Antibody Fv variants against a helix-turn-helix protein from Olsenella

The target is a DNA-binding helix-turn-helix protein from Olsenella, possibly one domain of it.

Target sequence: MSLQLKRIRKERGLTQRVMAEKLNVDWRTYGAWERGAHSISLAQAYECAEVLGCSIDEIAGHNTKKIYEDPYQAELNRCWNAMGERRKAALLVTARDAVMAERGDAQRNSLGEGVA

Starting antibody Fv, heavy chain (H:) and light chain (L:), each numbered sequentially: VH: QVQLQQPGAELVKPGASVKLSCKASGYTFPYYFMHWVKQRPGRGLEWIGRIFFASGNTKYNEKFKSKATLTVDKPSSTAYMQLSSLTSEDSAVYYCARHIEIGYLELYYWGQGTTVTVSS VL: QAVVTQESALTTSPGETVTLTCRSSTGAFKPYHRINWVQEKPDHLFTGLIGGTSNRAPGVPARFSGSLIGNKAALTITGAQTEDEAIYFCALRSGGDMVFGGGTKLTVL

This is the structural model for those sequences.
């Protein structure tokens, strides 16, 4: 079982030296953790998660998949993962506008749309 | 139910030190951060630092590195903050906040605060 | 040395949707940033509402939600209630360090 420290650190744009500095450990010691040459304590895992801004489940590689999923949500995720940043931004605008419209509808209904 | 017990008030003299306590009652899970926060009227909230309870490792706001010292006592489930060389600027309410991670959920439980009054 | 900025005061009415914002002087939030929202009610009663930017704490009403909007973090109260009148602080957590915003006083008339 390997830790995801290296992958997550790189995604955050952090070097091993910066990571080690933030953890107040020797950079060679931290490097050994990433390579799996030394195991880490649970306390060290929590402190790594703090620096990386992630969960200890993510560091452990434990990802609990949903047993079932809304088919629309699954298709949205697939499309999202296939888009470039420009199109992602455009989709978010549309999604936010739709949320605002839903809130308007909900407010009108709770205020007794039957007034109309 | 997680409860944090802080003394209500401390009256201290300038130049002295005070050691504030924050006792976690109920479950004694040690893998959490205890944050300390200062509140003065009109000054909002200032983060002082945090200690990871299981390891005793600390991180401090640079502003408070020479003022505050964070420690823990694992048998009593108590975190401490010592404030040194007290001045009137240290008169404030001081909170502990227990920060735990459950999966992706980040939770903060606040104590009721200790009012520290520094006067001659 | 980030400075976190919030609106000093906002006024809303029961049933209205209000959004409180939080931004950093250093610009857009990074992937390793976590935004927390805390409610202060009278007599120094602090309640953690949102942790990890968008995760509502157990027992917090569903009308509270956290999100990122542009280069700001947002706390949205959908259908504000009179008991929501309080001071709301955001806190930016980065690498174990934390910085509070100045707090927003929300008035619900």
């Amino acid at each position: 079982m390997s830790l995801q420290l290296k992958r997550i650190r790189k995604e955050r744009g952090l070097t091993q030296r910066v990571m080690a500095e933030k953890l107040n450990v020797d950079w060679r010691t931290y490097g050994a953790w990433e390579r799996g040459a030394h195991s880490i304590s649970l306390a060290q895992a929590y402190e790594c998660a703090e620096v990386l801004g992630c969960s200890i489940d993510e560091i452990a590689g434990h990802n609990t998949k949903k047993i079932y999923e809304d088919p629309y949500q699954a298709e949205l995720n697939r499309c999202w993962n296939a888009m470039g940043e420009r199109r992602k931004a455009a989709l978010l605008v549309t999604a936010r506008d739709a949320v605002m419209a839903e809130r308007g509808d909900a407010q009108r209904n709770s205020l007794g749309e039957g007034v109309a | 139910q997680v409860q944090l017990q802080q003394p209500g008030a401390e009256l201290v003299k300038p130049g002295a030190s005070v050691k504030l306590s924050c006792k976690a009652s109920g479950y004694t899970f040690p893998y959490y951060f205890m944050h300390w926060v200062k509140q003065r009227p009109g000054r909002g909230l200032e983060w002082i630092g945090r200690i990871f309870f299981a390891s005793g490792n600390t991180k401090y706001n640079e502003k408070f590195k020479s003022k505050a010292t964070l420690t823990v006592d694992k048998p009593s489930s108590t975190a401490y903050m010592q404030l040194s060389s007290l001045t009137s600027e240290d008169s404030a309410v001081y909170y502990c906040a227990r920060h735990i991670e459950i999966g992706y959920l980040e939770l903060y439980y606040w104590g009721q605060g200790t009012t520290v009054t520094v006067s001659s | 040395q980030a400075v976190v900025t919030q609106e000093s005061a906002l006024t809303t009415s029961p049933g209205e949707t209000v959004t409180l914002t939080c931004r950093s002087s250093t610009g857009a939030f990074k992937p390793y940033h976590r935004i927390n929202w805390v409610q202060e009610k009278p007599d120094h009663l602090f309640t953690g509402l949102i942790g990890g930017t968008s995760n509502r704490a157990p027992g917090v009403p569903a009308r509270f939600s956290g999100s990122l909007i542009g280069n700001k973090a947002a706390l949205t109260i959908t259908g504000a209630q009179t008991e929501d009148e309080a001071i709301y602080f955001c806190a930016l957590r980065s690498g174990g360090d934390m910085v509070f915003g100045g707090g927003t006083k929300l008035t619900v008339l």

The structures are models, and every statement about binding rests on a computed estimate of the interface, not on a measurement.

The first variant carries L:Arg56Asp in CDR-L2 and L:Gly95Leu in CDR-L3. In the starting design, the first parent, Arg56 has no steady target contact and Gly95 touches target Glu50 and Val51 only marginally. The variant is a far better predicted binder and becomes the parent. Asp56 still contacts nothing steadily, whereas Leu95 packs against target Leu14 and Lys22. The pose shifts, and H:His99 gains a hydrogen bond to target Glu50. Leucine probably supplies hydrophobic surface that glycine lacks, although the pair alone does not divide the credit.

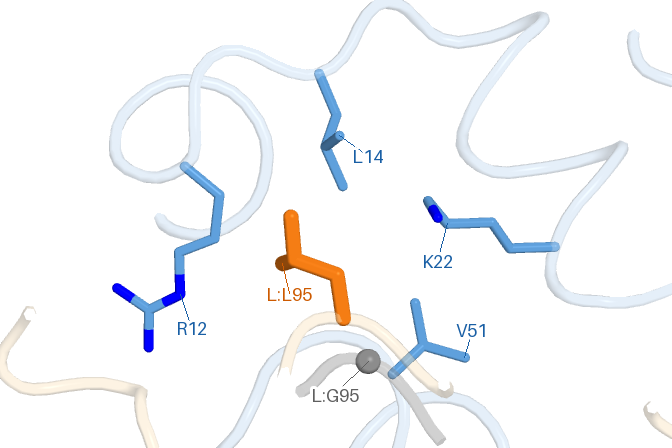
L:Gly95Leu, with the old side chain in gray, the new one in orange and target Arg12, Leu14, Lys22 and Val51 in blue. Dashes in these pictures mark polar contacts in a single prediction; some don't hold up in repeat predictions, and the text doesn't count them.

The next variant combines L:Tyr32Trp in CDR-L1 with L:Gly96Tyr in CDR-L3. In the parent, Tyr32 packs against target Arg12, and Gly96 lies at the edge of target Glu50 and Val51. Predicted affinity falls sharply, and the parent stays. The model no longer places the complex reliably, so no new contacts can be read. Both replacements add bulk, which may be hard to accommodate, but their effects cannot be separated.

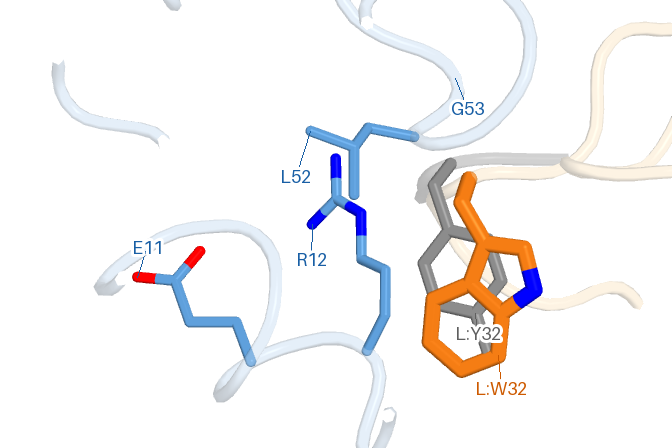
L:Tyr32Trp, laid onto the earlier design's pose, with target Glu11, Arg12, Leu52 and Gly53.

H:Phe52Leu in CDR-H2 is then paired with L:Ala57Ser in CDR-L2. Phe52 packs against target Ala43, Tyr46 and Glu47, while Ala57 has no steady contact. Predicted binding is improved, and this variant becomes the parent. Leu52 keeps Ala43 and Glu47 but gives up Tyr46, and Ser57 remains without a steady contact. Elsewhere, L:Pro31 now packs against target Arg12. A smaller hydrophobic side chain seems sufficient at H:52, but the contacts do not clearly explain the gain, and neither replacement can claim it alone.

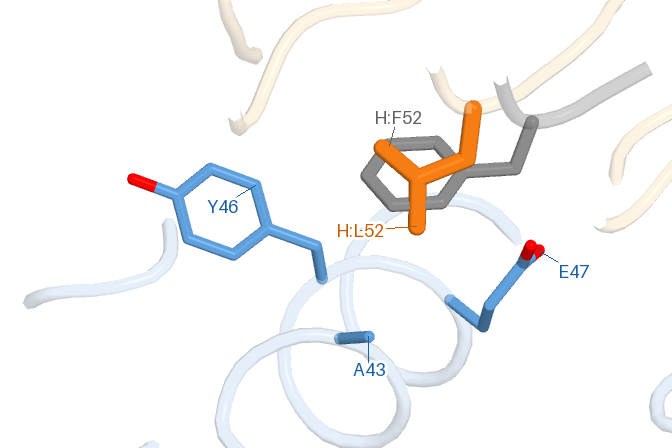
H:Phe52Leu with target Ala43, Tyr46 and Glu47.

H:His99Arg changes a CDR-H3 residue that hydrogen-bonds to and packs against target Glu50. The variant is a poorer predicted binder, and the parent is retained. Arg99 makes no steady contact, and H:Ile102 loses its packing on target Gly53 and Cys54. H:Arg50 now forms a salt bridge with Glu50. The lost contacts may outweigh this new pairing, even though arginine's charge is opposite to that of glutamate.

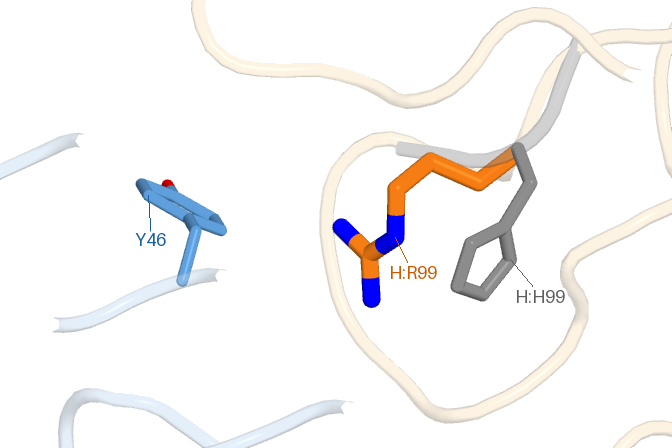
H:His99Arg, with the old binder laid onto the new pose, and target Tyr46.

L:Leu95Gly restores the original glycine in CDR-L3. In the parent, Leu95 packs against target Leu14, Lys22 and Val51. Predicted affinity falls steeply, and the replacement is not kept. Gly95 only grazes Lys22, Glu50 and Val51. The pose shifts, and L:Arg34 gains a side-chain hydrogen bond to the backbone of target Gly53, while H:His99 loses Glu50. With only one residue changed, the drop can be assigned to position 95, most likely through the loss of leucine's hydrophobic surface.

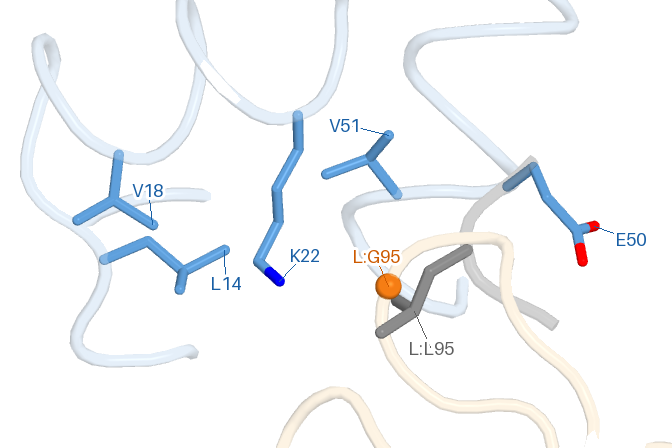
L:Leu95Gly with target Leu14, Val18, Lys22, Glu50 and Val51.

A further variant joins L:Tyr32Phe and L:Gly96Phe. Tyr32 packs against target Arg12 and Leu14 in the parent, and Gly96 has only marginal contact with Glu50 and Val51. This is a far poorer predicted binder, so the parent stands. Its pose is too uncertain for contacts to be compared. Phenylalanine differs from tyrosine only by the missing hydroxyl, so the bulk added at Gly96 is a plausible cause, though not an isolated one.

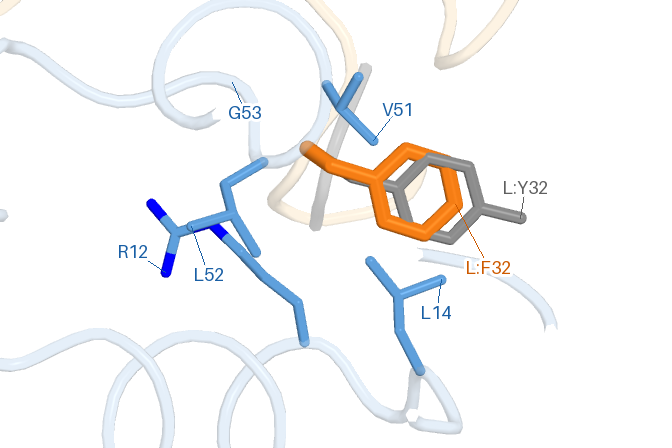
L:Tyr32Phe, laid onto the earlier design's pose, with target Arg12, Leu14, Val51, Leu52 and Gly53.

H:Phe33Tyr adds a hydroxyl to a CDR-H1 ring that packs against target Tyr46 and Glu50. The replacement is expected to hurt badly, and the parent is unchanged. Tyr33 keeps both packing contacts and gains side-chain hydrogen bonds to Glu50 and to the backbone of Tyr46 and Glu47. Meanwhile, H:His99 loses Glu50 and H:Ile102 loses Gly53. The added polarity may disturb the neighboring loops, but the contacts do not account for so large a fall.

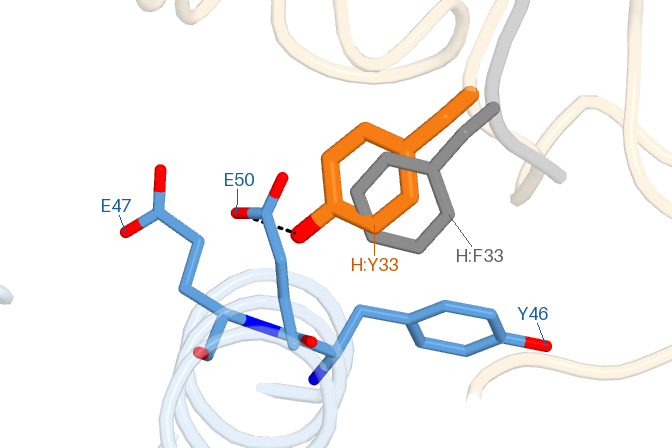
H:Phe33Tyr with target Tyr46, Glu47 and Glu50.

H:Lys59His in CDR-H2 is combined with L:Tyr32Lys in CDR-L1. The Lys59 side chain hydrogen-bonds to the backbone of target Lys22, and Tyr32 packs against Arg12 and Leu14. Predicted binding is greatly reduced, leaving the parent in place. No dependable pose emerges. A lysine at L:32 would bring positive charge toward target Arg12, a likely source of repulsion, but the contribution of His59 remains unknown.

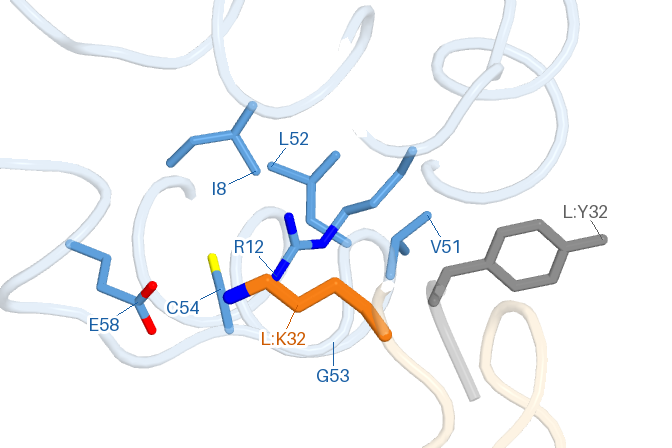
L:Tyr32Lys, laid onto the earlier design's pose, with target Ile8, Arg12, Val51, Leu52, Gly53, Cys54 and Glu58.

H:His99Asn returns to the CDR-H3 histidine that hydrogen-bonds to and packs against target Glu50. Predicted affinity falls, and the parent is kept. Asn99 has no steady contact, H:Ile102 loses Gly53 and Cys54, and H:Arg50 pairs with Glu50. These changes resemble those seen with Arg99. Here asparagine's smaller size may explain why it does not replace histidine's contact.

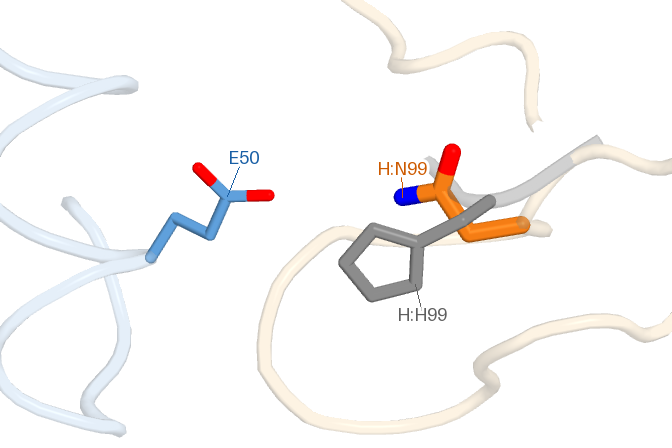
H:His99Asn with target Glu50.

H:Arg50Tyr in CDR-H2 and H:Glu101Gln in CDR-H3 come together. Arg50 forms a salt bridge with target Glu47, and Glu101 packs against Tyr46. Predicted binding is essentially unchanged, so the parent remains. Tyr50 only brushes Glu47 and Glu50, while the Gln101 side chain hydrogen-bonds to the backbone of Cys54 and Ile56 and packs against Ser55. The pose shifts, and H:His99 loses Glu50. The new polar contacts may offset the lost salt bridge.

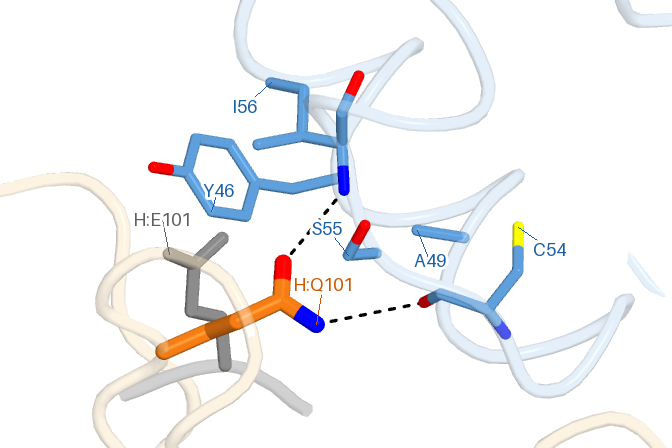
H:Glu101Gln, with the old binder laid onto the new pose, and target Tyr46, Ala49, Cys54, Ser55 and Ile56.

H:Arg50Lys keeps a positive charge at the position that forms a salt bridge with target Glu47. The variant is a poorer predicted binder and is set aside. Lys50 pairs with Glu50 instead, H:His99 loses its contacts with Glu50, and H:Lys59 loses its hydrogen bond to the backbone of Lys22. Positive charge alone therefore seems insufficient here; lysine's different size and shape may matter.

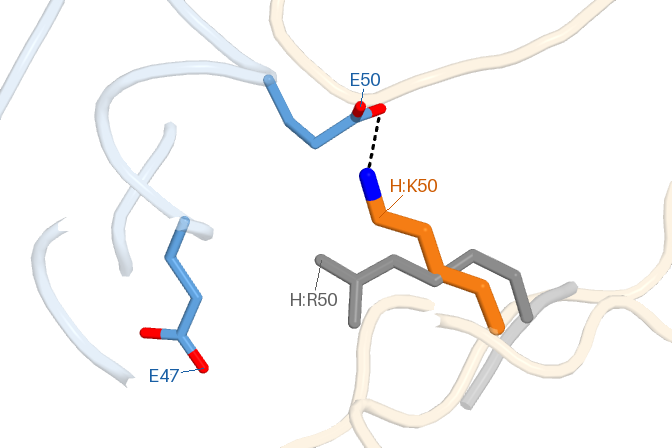
H:Arg50Lys with target Glu47 and Glu50.

The following variant contains H:Leu52His and L:Leu95Trp. Leu52 packs against target Ala43 and Glu47, and Leu95 against Leu14, Lys22 and Val51. Predicted binding is reduced, and the parent holds. His52 keeps the same two partners, and Trp95 keeps its three while adding Arg12. However, H:Arg50 loses its salt bridge with Glu47, and H:His99 its hydrogen bond to Glu50. Histidine's polarity or tryptophan's bulk could be responsible; the direct contacts do not settle which.

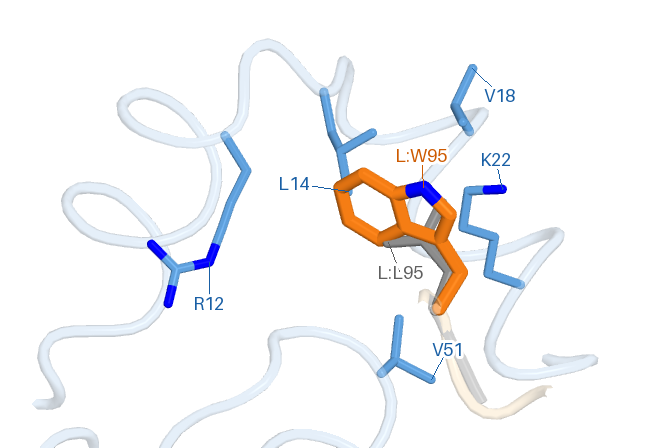
L:Leu95Trp with target Arg12, Leu14, Val18, Lys22 and Val51.

H:Leu52Val in CDR-H2 accompanies H:Ile102Leu in CDR-H3. Leu52 packs against target Ala43 and Glu47, and Ile102 against Glu50, Gly53, Cys54 and Ser55. The pair is expected to hurt badly, and the parent stays. Val52 retains only Glu47, and Leu102 has no steady contact. Lost hydrophobic packing is a reasonable explanation, with the share of each replacement unresolved.

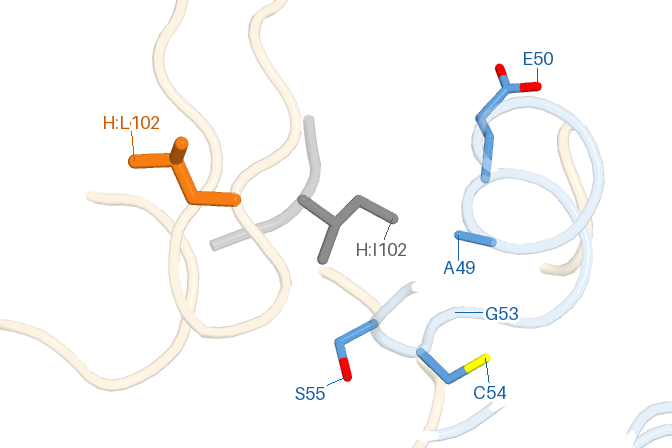
H:Ile102Leu with target Ala49, Glu50, Gly53, Cys54 and Ser55.

H:Glu101Leu is tested alongside L:Leu95Gly. Glu101 packs against target Tyr46, and Leu95 against Leu14, Lys22 and Val51. The result is a far poorer predicted binder, and the parent is retained. Leu101 still packs against Tyr46, but Gly95 has only slight contact with Lys22 and Val51. Since glycine at L:95 alone brings a large predicted loss, it probably contributes here; the effect of Leu101 stays hidden.

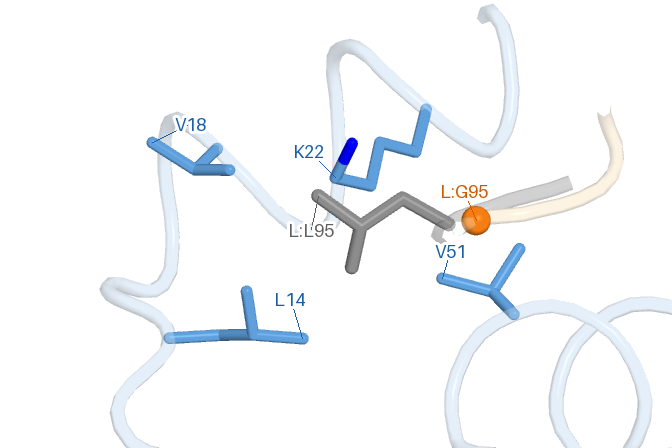
L:Leu95Gly with target Leu14, Val18, Lys22 and Val51.

H:Glu101Ile alters the same CDR-H3 residue, which packs against target Tyr46, on its own. Predicted affinity rises, and the variant becomes the parent. Ile101 still packs against Tyr46, and H:Tyr104 gains packing on Ser55 and Glu58. These gains come despite the loss of H:His99's contacts with Glu50 and the approach of H:Glu106 to that same acidic residue. An uncharged, hydrophobic side chain probably suits the tyrosine ring better than glutamate does.

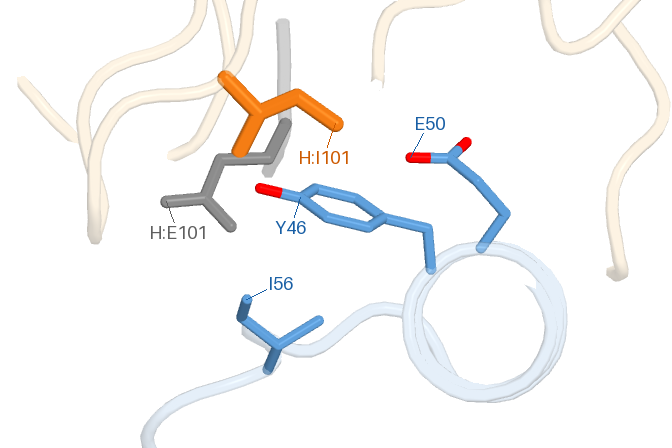
H:Glu101Ile with target Tyr46, Glu50 and Ile56.

H:His99Arg and H:Tyr108Phe are introduced together in CDR-H3. In this parent, His99 has only marginal contact with target Glu50, and Tyr108 has no steady contact. Predicted binding is about the same, and the parent is not replaced. Arg99 now forms a salt bridge with Glu50, as opposite charges allow, while Phe108 still contacts nothing steadily. The pairing brings no clear predicted gain.

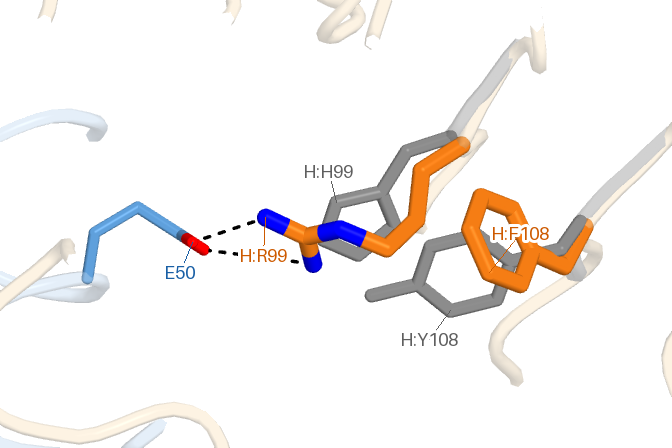
H:His99Arg and H:Tyr108Phe, with the old binder laid onto the new pose, and target Glu50.

The best design overall is the parent carrying H:Phe52Leu, H:Glu101Ile, L:Arg56Asp, L:Ala57Ser and L:Gly95Leu, a far better predicted binder than the starting Fv.

Final sequence: VH: QVQLQQPGAELVKPGASVKLSCKASGYTFPYYFMHWVKQRPGRGLEWIGRILFASGNTKYNEKFKSKATLTVDKPSSTAYMQLSSLTSEDSAVYYCARHIIIGYLELYYWGQGTTVTVSS VL: QAVVTQESALTTSPGETVTLTCRSSTGAFKPYHRINWVQEKPDHLFTGLIGGTSNDSPGVPARFSGSLIGNKAALTITGAQTEDEAIYFCALRSLGDMVFGGGTKLTVL

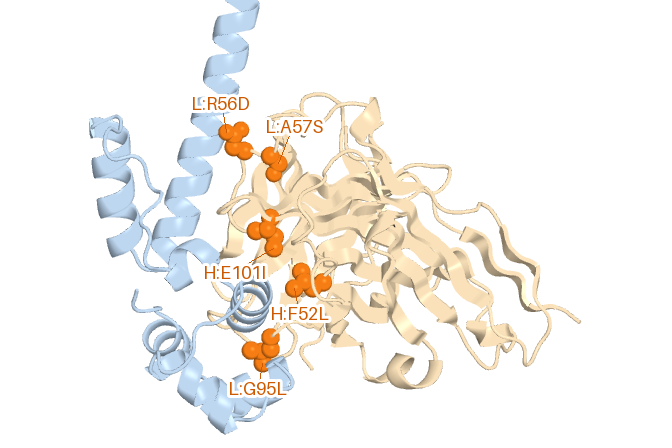
The whole final complex, with the target in pale blue, the binder in pale orange and the side chains that differ from the start as orange spheres.

For this target, the predictions favor a hydrophobic side chain at L:95, set against Leu14, Lys22 and Val51. Leucine is the best supported choice: glycine is much worse, and tryptophan does not help in the one combination tried. At H:101, isoleucine against Tyr46 is favored over glutamate. H:33 favors phenylalanine over tyrosine, even though tyrosine makes more hydrogen bonds. Leucine serves at H:52, while histidine and valine appear only in weaker combinations.

Around the acidic residues Glu47 and Glu50, arginine at H:50 is preferred to lysine, but a pair containing tyrosine is predicted to be equivalent, so the salt bridge may not be essential. The preference at H:99 depends on context: arginine and asparagine hurt in an earlier parent, yet arginine is neutral later, alongside H:Tyr108Phe.

The predictions also advise keeping L:Tyr32 near Arg12 and Leu14, L:Gly96 small, H:Ile102 packed near Gly53 and H:Lys59 near Lys22. These four lessons are tentative, because each comes only from paired replacements. What to avoid is bulk at L:96, positive charge at L:32 facing Arg12, and the loss of hydrophobic surface at L:95.